Designing a minibinder against a predicted nucleotidyltransferase from Eubacteriales

Target sequence: MKIDESISFLEGTTKTFIAEKIQYLISRIPDLEYIILFGSYARTEQTIKSDIDLMAITSCIPDRLLRGDLCSEFDEENIDLVFYDIETFRNSECLLVSQVKKEGIVLWKKK

Starting binder: QIEYDYRYKAFRRFLRKILRDSWDKFDDEFAEKAYKKFLELAKKNGYKFDKADFMELFRQQFQ

The predicted pose of the binder on its target:
Amino acid sequence: MKIDESISFLEGTTKTFIAEKIQYLISRIPDLEYIILFGSYARTEQTIKSDIDLMAITSCIPDRLLRGDLCSEFDEENIDLVFYDIETFRNSECLLVSQVKKEGIVLWKKK
Amino acid sequence: QIEYDYRYKAFRRFLRKILRDSWDKFDDEFAEKAYKKFLELAKKNGYKFDKADFMELFRQQFQ
């Protein structure tokens, strides 16, 4: 509901586009817990050529075909969609997760 | 920061290629072959990518 506040720093059409994509992910992904914006958009360093980086964090990893379909659909719109289960995300020491924890902006959280 | 973004984007492009080629079965042999292929690309392009990081990210997307 309050997605607009978390991304108020973004240009209006980009904000609307992201909000629509978040609603789509909520409708398609079972067990979704978080959607996090990361990368250049979260750092306000994006250019016109930058991909939007989103991480979908779930309590259970979605079906492999669903993950592939969603990644392909989002890639066509210059969105880099990454999946993580919540327990691995919490315990991870990998560089990607470290950066997401440091700079990521929670766009949506399950209530 | 820039090196991290570059390595992640290279990994992402590699994932797209693997998704098209080998989505029938996931096992340790598949993951090891994928890593060896990715390592060749990393050497060719002059960047390093930690194996443990690769395996975690790869499994999260394909497992």

Every structure and every effect on binding described here is computed, not measured.

Step 1. What does Y8V+R20K+F62L do to the starting binder, the first baseline? Binder Tyr8 packs against target Phe38, Val82 and Leu96, Arg20 has no steady partner, and Phe62 grazes target Arg64 and Arg67. Result: Predicted affinity decreases sharply, and the baseline stays. No reliable pose emerges, perhaps because valine is too short to cover the hydrophobic patch under Tyr8.

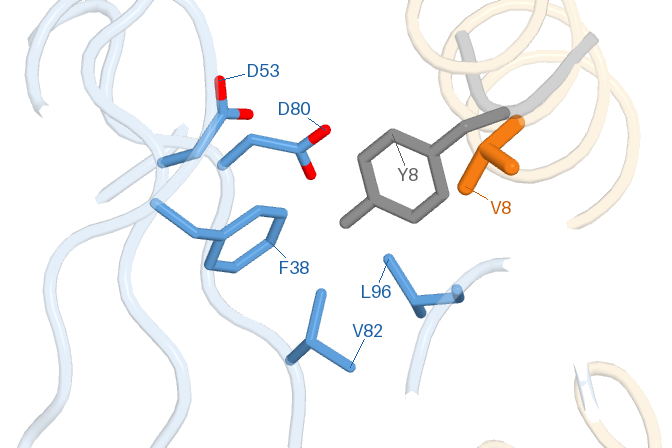
Y8V near target Phe38, Val82 and Leu96, with the old side chain gray, the new one orange and target residues blue. Dashes in these pictures mark polar contacts in a single prediction; the text goes by what most predictions agree on, which may be fewer bonds.

Step 2. What about R20E+F62L, which reverses the charge of the unengaged binder Arg20 and again shrinks the peripheral Phe62? Result: Predicted affinity increases, making this the baseline. Glu20 finds no steady partner, Leu62 still only grazes the target, and binder Trp23 loses its backbone hydrogen bond to target Arg64, so the contacts do not explain the gain.

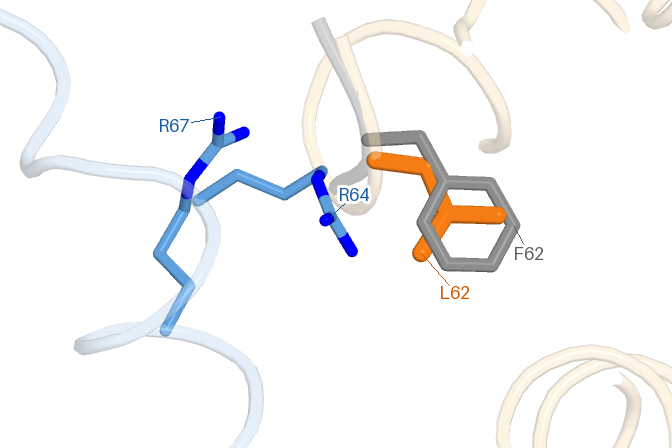
F62L beside target Arg64 and Arg67.

Step 3. How does R12K+L57F fare? Binder Arg12 forms a salt bridge with target Asp80 and a hydrogen bond to the target Leu81 backbone, while Leu57 rests on target Tyr84, Cys94 and Leu96. Result: The pair is predicted to destabilize the complex and is dropped. Lys12 keeps the hydrogen bond but not the salt bridge, and Phe57 lies on target Val82 and Leu96. Either change could be responsible.

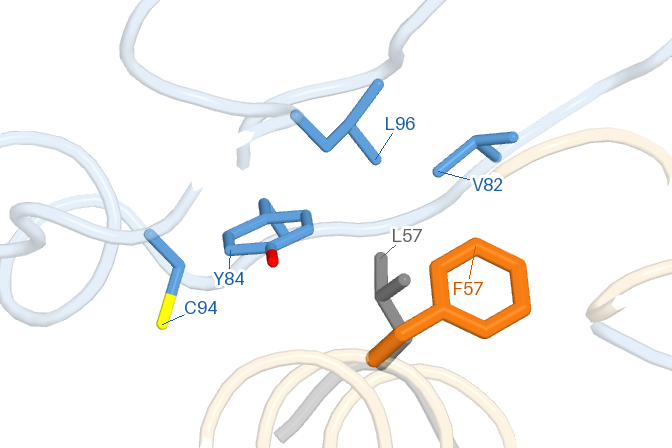
L57F among target Val82, Tyr84, Cys94 and Leu96.

Step 4. What follows from Y4I+L19E+Y47F? Binder Tyr4, in the first helix, packs on target Leu95, Leu96 and Gln99; Leu19 and Tyr47 make no lasting contact. Result: Predicted affinity is higher, and all three replacements enter the baseline. Ile4 only brushes target Leu95 and Gln99, Glu19 brushes target Gly68, and Phe47 stays unengaged. Binder Asp5 gains a hydrogen bond to target Gln99, which may help, though some packing is lost elsewhere.

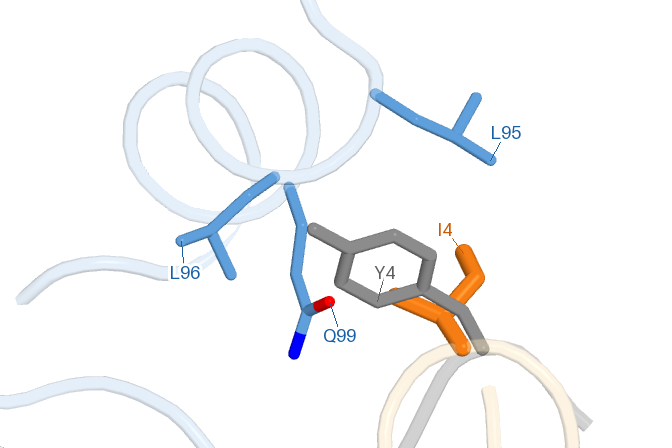
Y4I beside target Leu95, Leu96 and Gln99.

Step 5. What is the effect of Q1K+R12Q+E56V? Binder Gln1 lies against target Arg43, and Arg12 pairs with target Asp80. Glu56, in the third helix, hydrogen-bonds to target Tyr84 and Ser92. Result: The set is predicted to be severely damaging and is discarded. The binder cannot be placed with confidence. Valine cannot make the hydrogen bonds of Glu56, and glutamine cannot form a salt bridge, so either loss may contribute.

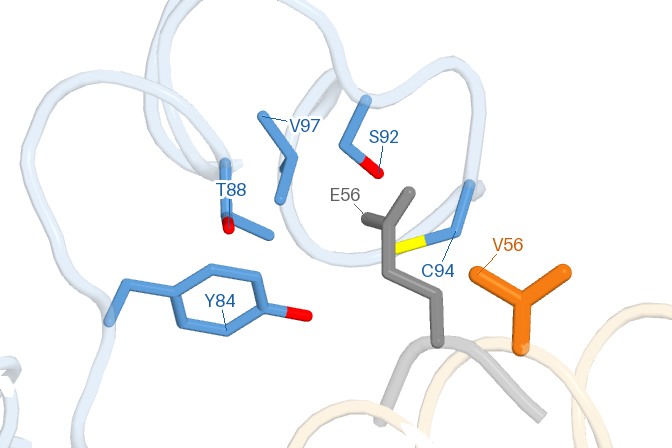
E56V near target Tyr84, Thr88 and Ser92.

Step 6. How does the binder's N-terminus respond to Q1F+I4L+D5L? Gln1 touches target Arg43, Ile4 skims target Leu95 and Gln99, and Asp5 forms a salt bridge with that arginine and a hydrogen bond with that glutamine. Result: Predicted affinity is lower, so the baseline holds. Phe1 and Leu4 pack on target Gln99, and Leu4 also on target Leu95, but Leu5 hardly reaches target Arg43. The added packing apparently fails to repay the lost polar bonds.

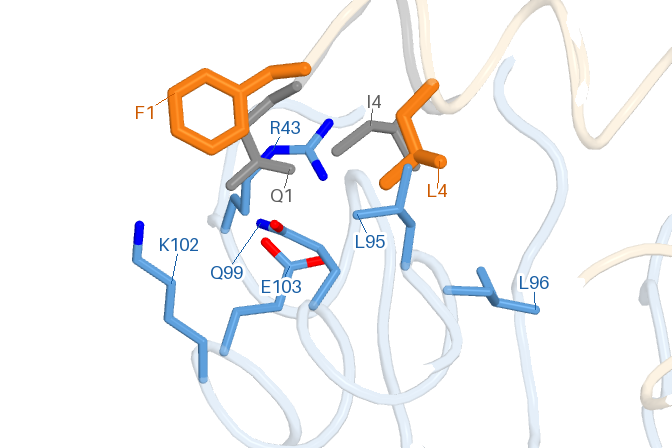
Q1F and I4L near target Arg43, Leu95 and Gln99.

Step 7. What happens with Y8N+Q61K+L62N? Binder Tyr8 covers target Val82 and Leu96, Gln61 packs on target Val82 and Phe83 and hydrogen-bonds to the latter's backbone, and Leu62 is peripheral. Result: Predicted affinity decreases greatly, and nothing is kept. Asn8 scarcely touches the target, while Lys61 retains only a backbone bond to target Arg67. Both appear to loosen the hold on the target strand around Val82.

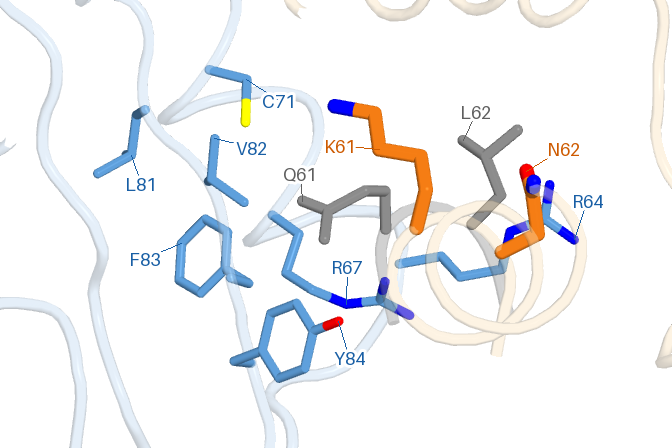
Q61K and L62N near target Arg67, Val82 and Phe83.

Step 8. What comes of R7L+R16L+E19H? These first-helix binder residues touch the target only lightly: Arg7 at Leu95, Arg16 at Cys71, Ser72 and Asp75, and Glu19 at Gly68. Result: The replacements are predicted to destabilize the complex strongly and are set aside. Leu7 loses contact, yet Leu16 packs on target Cys71 and Asp75, and His19 on target Leu65 and Gly68. Removing positive charge near target Asp75 may hurt, but the contacts offer no clear explanation.

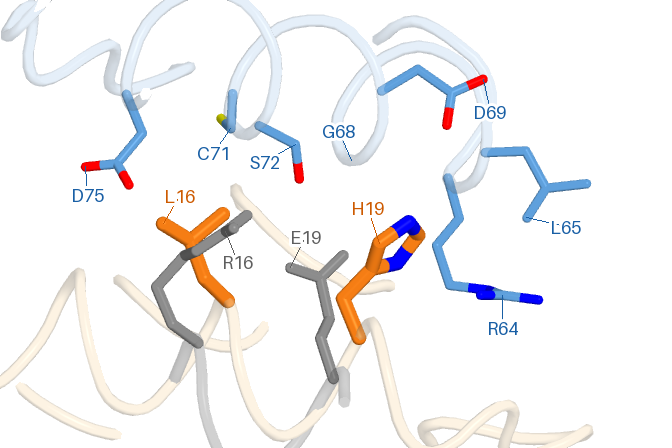
R16L and E19H near target Leu65, Gly68, Cys71 and Asp75.

Step 9. How does F11L+R12K+L57F compare with the present baseline? Binder Phe11 has no steady target contact, Arg12 pairs with target Asp80, and Leu57 packs on target Tyr84 and Cys94. Result: The combination is predicted to be advantageous and becomes the baseline. Leu11 stays unengaged, Lys12 bonds to the target Leu81 backbone, and Phe57 covers target Val82 and Leu96. Binder Arg16 now packs on target Cys71 and hydrogen-bonds to target Ser72. Since R12K+L57F lowered predicted affinity in step 3, the difference presumably involves F11L or the replacements from step 4.

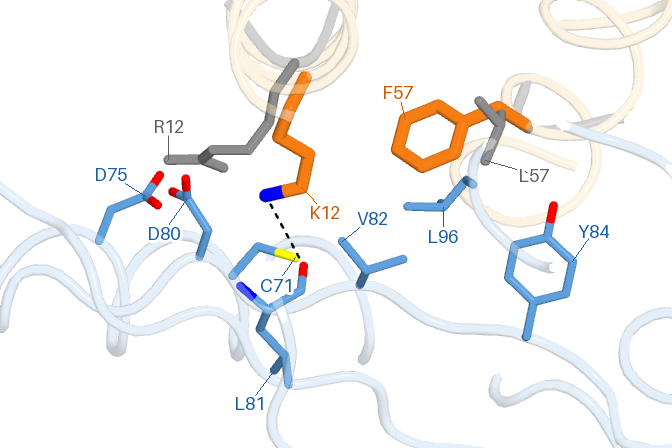
R12K and L57F near target Asp80, Leu81, Val82 and Leu96.

Step 10. What does R16F+L62S+Q63E bring? Binder Arg16 engages target Cys71 and Ser72 and forms a salt bridge with target Asp75. Leu62 is marginal, and the Gln63 backbone bonds to target Arg67. Result: Predicted affinity decreases, leaving the baseline in place. Ser62 and Glu63 keep their predecessors' contacts, but Phe16 merely rests on target Ser72, and binder Glu19 loses a salt bridge to target Arg64. The missing charge pairs are a plausible cause.

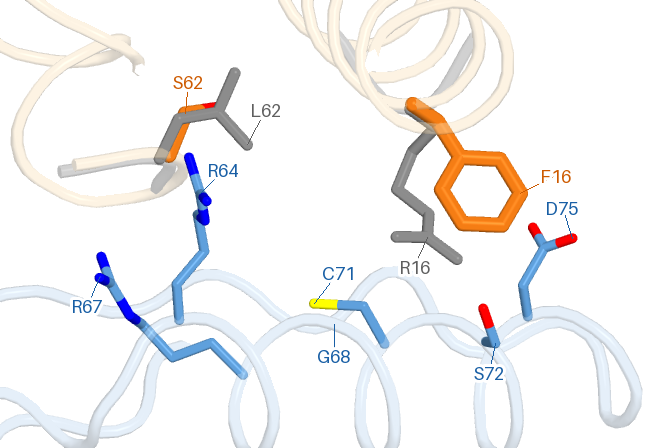
R16F and L62S near target Arg64, Arg67, Ser72 and Asp75.

Step 11. What is predicted for K9V+E56N? Binder Lys9 forms salt bridges with target Asp53 and Asp80, and Glu56 hydrogen-bonds to target Tyr84 and Ser92. Result: Predicted affinity is far lower, and the pair is rejected. No dependable pose is found. Valine offers the aspartates no countercharge, and asparagine may be too short to stand in for glutamate.

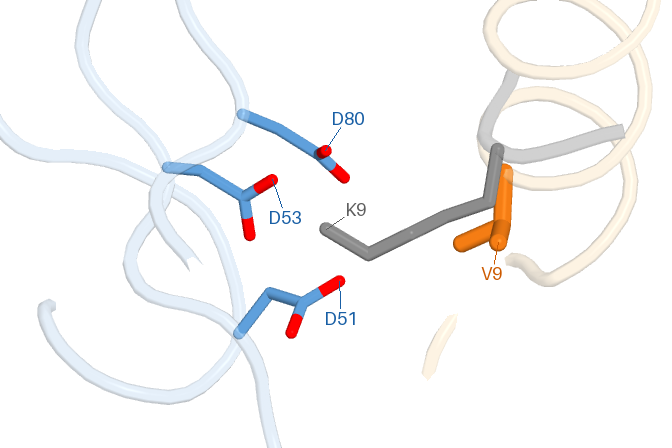
K9V near target Asp51, Asp53 and Asp80, with the variant overlaid on the baseline pose.

Step 12. And R16P+D53F? Binder Arg16 reaches target Cys71, Ser72 and Asp75, while the binder's own Asp53 packs on target Cys94 and hydrogen-bonds to the target Leu95 backbone. Result: This is predicted to be highly damaging, and the baseline remains. The pose becomes uncertain. Proline probably disrupts the first helix, and a phenylalanine side chain cannot replace the aspartate's hydrogen bond.

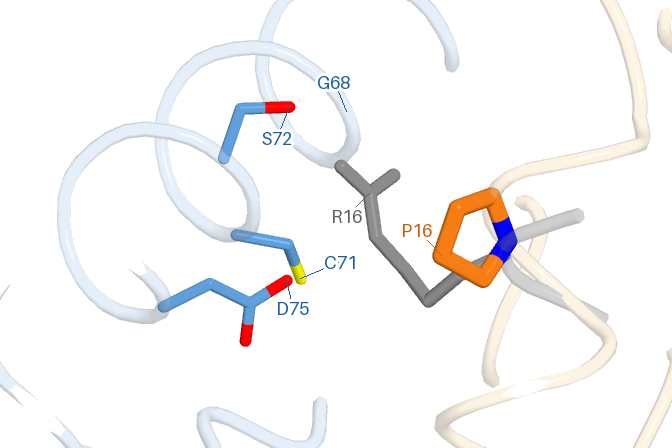
R16P near target Cys71, Ser72 and Asp75, with the variant overlaid on the baseline pose.

Step 13. Where does K12Y+R16M lead? Binder Lys12 bonds to the target Leu81 backbone, and Arg16 pairs with target Asp75. Result: The pair is predicted to be tolerated, with essentially no change, and is not adopted. Tyr12 keeps the bond and packs along target Asp80, Leu81 and Val82, while Met16 rests on target Asp75. Binder Arg13 now forms salt bridges with target Asp51, Asp75 and Asp80, possibly compensating for the removed charges.

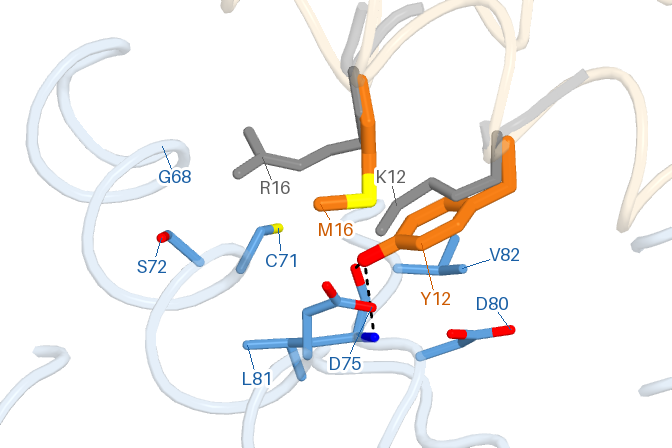
K12Y and R16M near target Asp75, Asp80, Leu81 and Val82.

Step 14. What does E56L+Q60E+Q63L do at the binder's C-terminal end? Glu56 hydrogen-bonds to target Tyr84 and Ser92, Gln60 to target Asp85 and Thr88, and the Gln63 backbone to target Arg67. Result: Predicted affinity decreases steeply, so none is retained. The binder shifts: Glu60 takes over the bonds to target Tyr84 and Ser92, Leu56 moves onto target Glu93 and Cys94, and Leu63 disengages. This suggests that the site attracts a carboxylate, and that supplying it from a turn farther along the helix pulls the binder out of register.

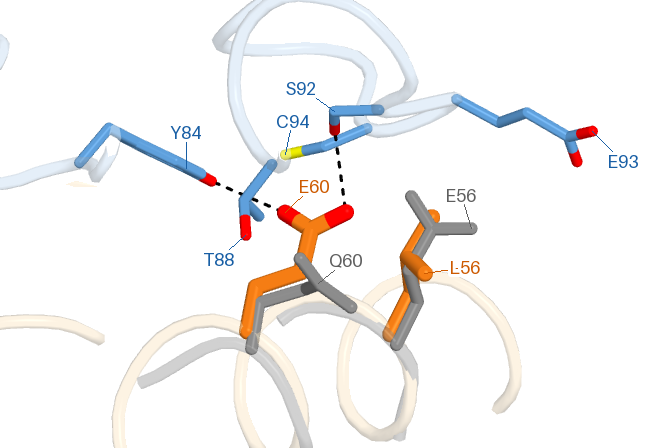
Q60E and E56L near target Tyr84, Ser92, Glu93 and Cys94, with the baseline binder overlaid on the variant's pose.

Step 15. How does K12H+Q61D+L62N perform? Binder Lys12 and Gln61 hydrogen-bond to the backbone of target Leu81 and Phe83, respectively, and Leu62 sits at the rim. Result: Predicted affinity is much lower, and the baseline stands. His12 bonds to target Asp80 instead, Asp61 loses the bond to target Phe83, and binder Lys9 trades its usual aspartates for target Asp51. The shorter side chains seem unable to reach the strand's backbone.

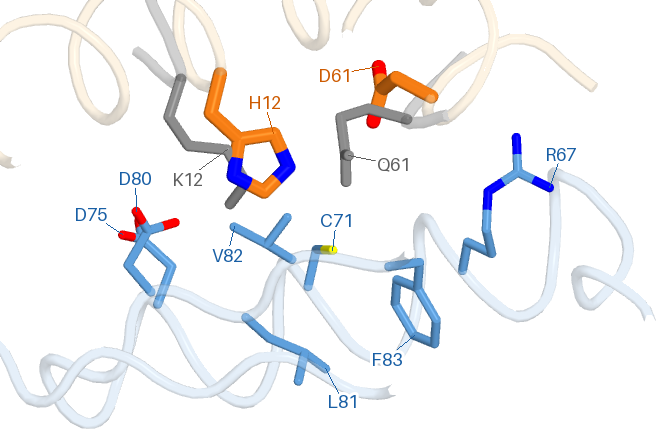
K12H and Q61D near target Asp80, Leu81, Val82 and Phe83.

Step 16. What about Y8I+F57Y+Q60R? Binder Tyr8 and Phe57 both lie on target Leu96, and Gln60 hydrogen-bonds to target Thr88 and to the side chain and backbone of target Asp85. Result: The set is predicted to destabilize the complex markedly and is abandoned. Ile8 packs on target Leu95 and Leu96, Tyr57 keeps the old contacts, and Arg60 forms a salt bridge with target Asp85. That bridge may be a poor substitute for the glutamine's hydrogen bonds, although losing the ring at position 8 could also matter.

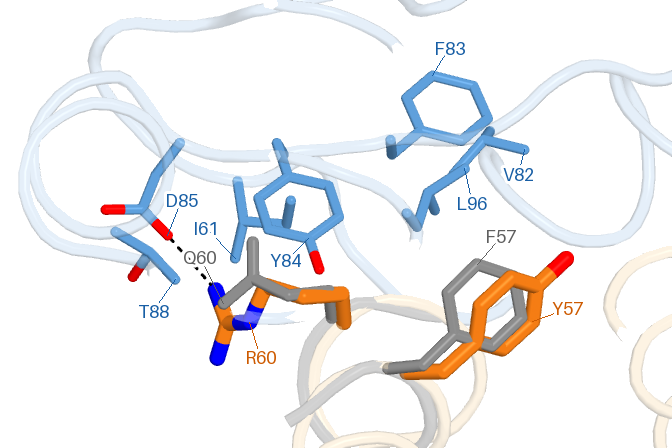
Q60R and F57Y near target Val82, Asp85, Thr88 and Leu96.

Step 17. What changes with K12Y+R59K+Q61I? Binder Lys12 and Gln61 hold the backbone of target Leu81 and Phe83, and Arg59 just reaches target Arg67. Result: Predicted affinity decreases, and the variant is not carried forward. Tyr12 makes the same contacts as in step 13 and Lys59 stays marginal, but Ile61 cannot bond to target Phe83, making it the likeliest cause. Binder Arg16 also loses its salt bridge to target Asp75.

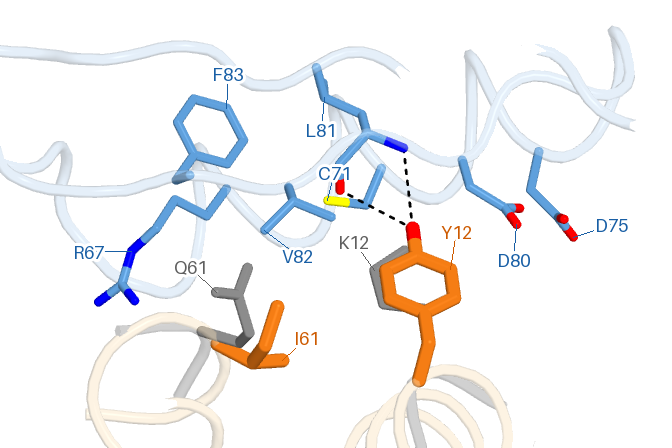
K12Y and Q61I near target Asp80, Leu81, Val82 and Phe83.

Step 18. What is the outcome of D5Y+F26Y+Q63R? Binder Asp5 bonds to target Arg43 and Gln99 but sits near the like-charged target Glu103. Phe26 packs on target Arg64, and the Gln63 backbone bonds to target Arg67. Result: Predicted affinity is about unchanged, and the baseline is kept. Tyr26 and Arg63 preserve the old contacts. Tyr5 spreads over target Phe38, Gly39, Arg43, Leu96 and Gln99 and hydrogen-bonds to target Glu103, which may offset the lost salt bridge.

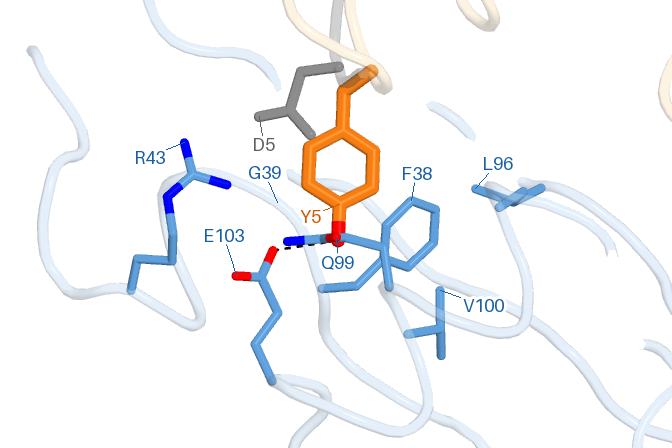
D5Y among target Phe38, Arg43, Leu96, Gln99 and Glu103.

The best design is the baseline from step 9, with far higher predicted affinity than the start and a confidently modelled interface. It carries Y4I+F11L+R12K+L19E+R20E+Y47F+L57F+F62L.

Final binder: QIEIDYRYKALKRFLRKIEEDSWDKFDDEFAEKAYKKFLELAKKNGFKFDKADFMEFFRQQLQ

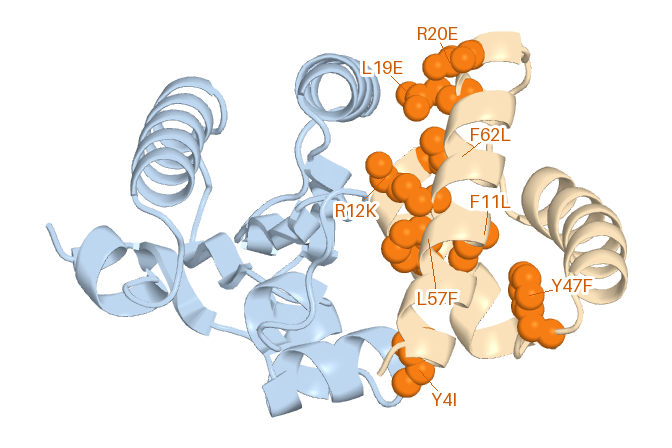
The final complex, with the target pale blue, the binder pale orange and side chains that differ from the start as orange spheres.

What does this target want from a binder? Because replacements came in groups, single-position lessons are inferences. On the first helix, the predictions favor Tyr8 over target Leu96 and a positive Lys9 between target Asp53 and Asp80. Position 12 suits a long hydrogen-bond donor, such as lysine or tyrosine, that reaches the target Leu81 backbone. Target Asp75 appears to want a nearby arginine, supplied by binder Arg16 or perhaps Arg13. Position 5 accepts aspartate or tyrosine.

On the third helix, the predictions favor binder Asp53 at the target Leu95 backbone, Glu56 at target Tyr84 and Ser92, Gln60 at target Asp85 and Thr88, and Gln61 at the target Phe83 backbone. Position 57 takes leucine or phenylalanine, depending on context. The predictions argue against smaller residues at position 8, proline in the first helix, and exchanging the third helix's polar anchors for hydrophobic, shorter or differently charged side chains. Every predicted gain leaves those anchors intact and includes a change at a position with little target contact.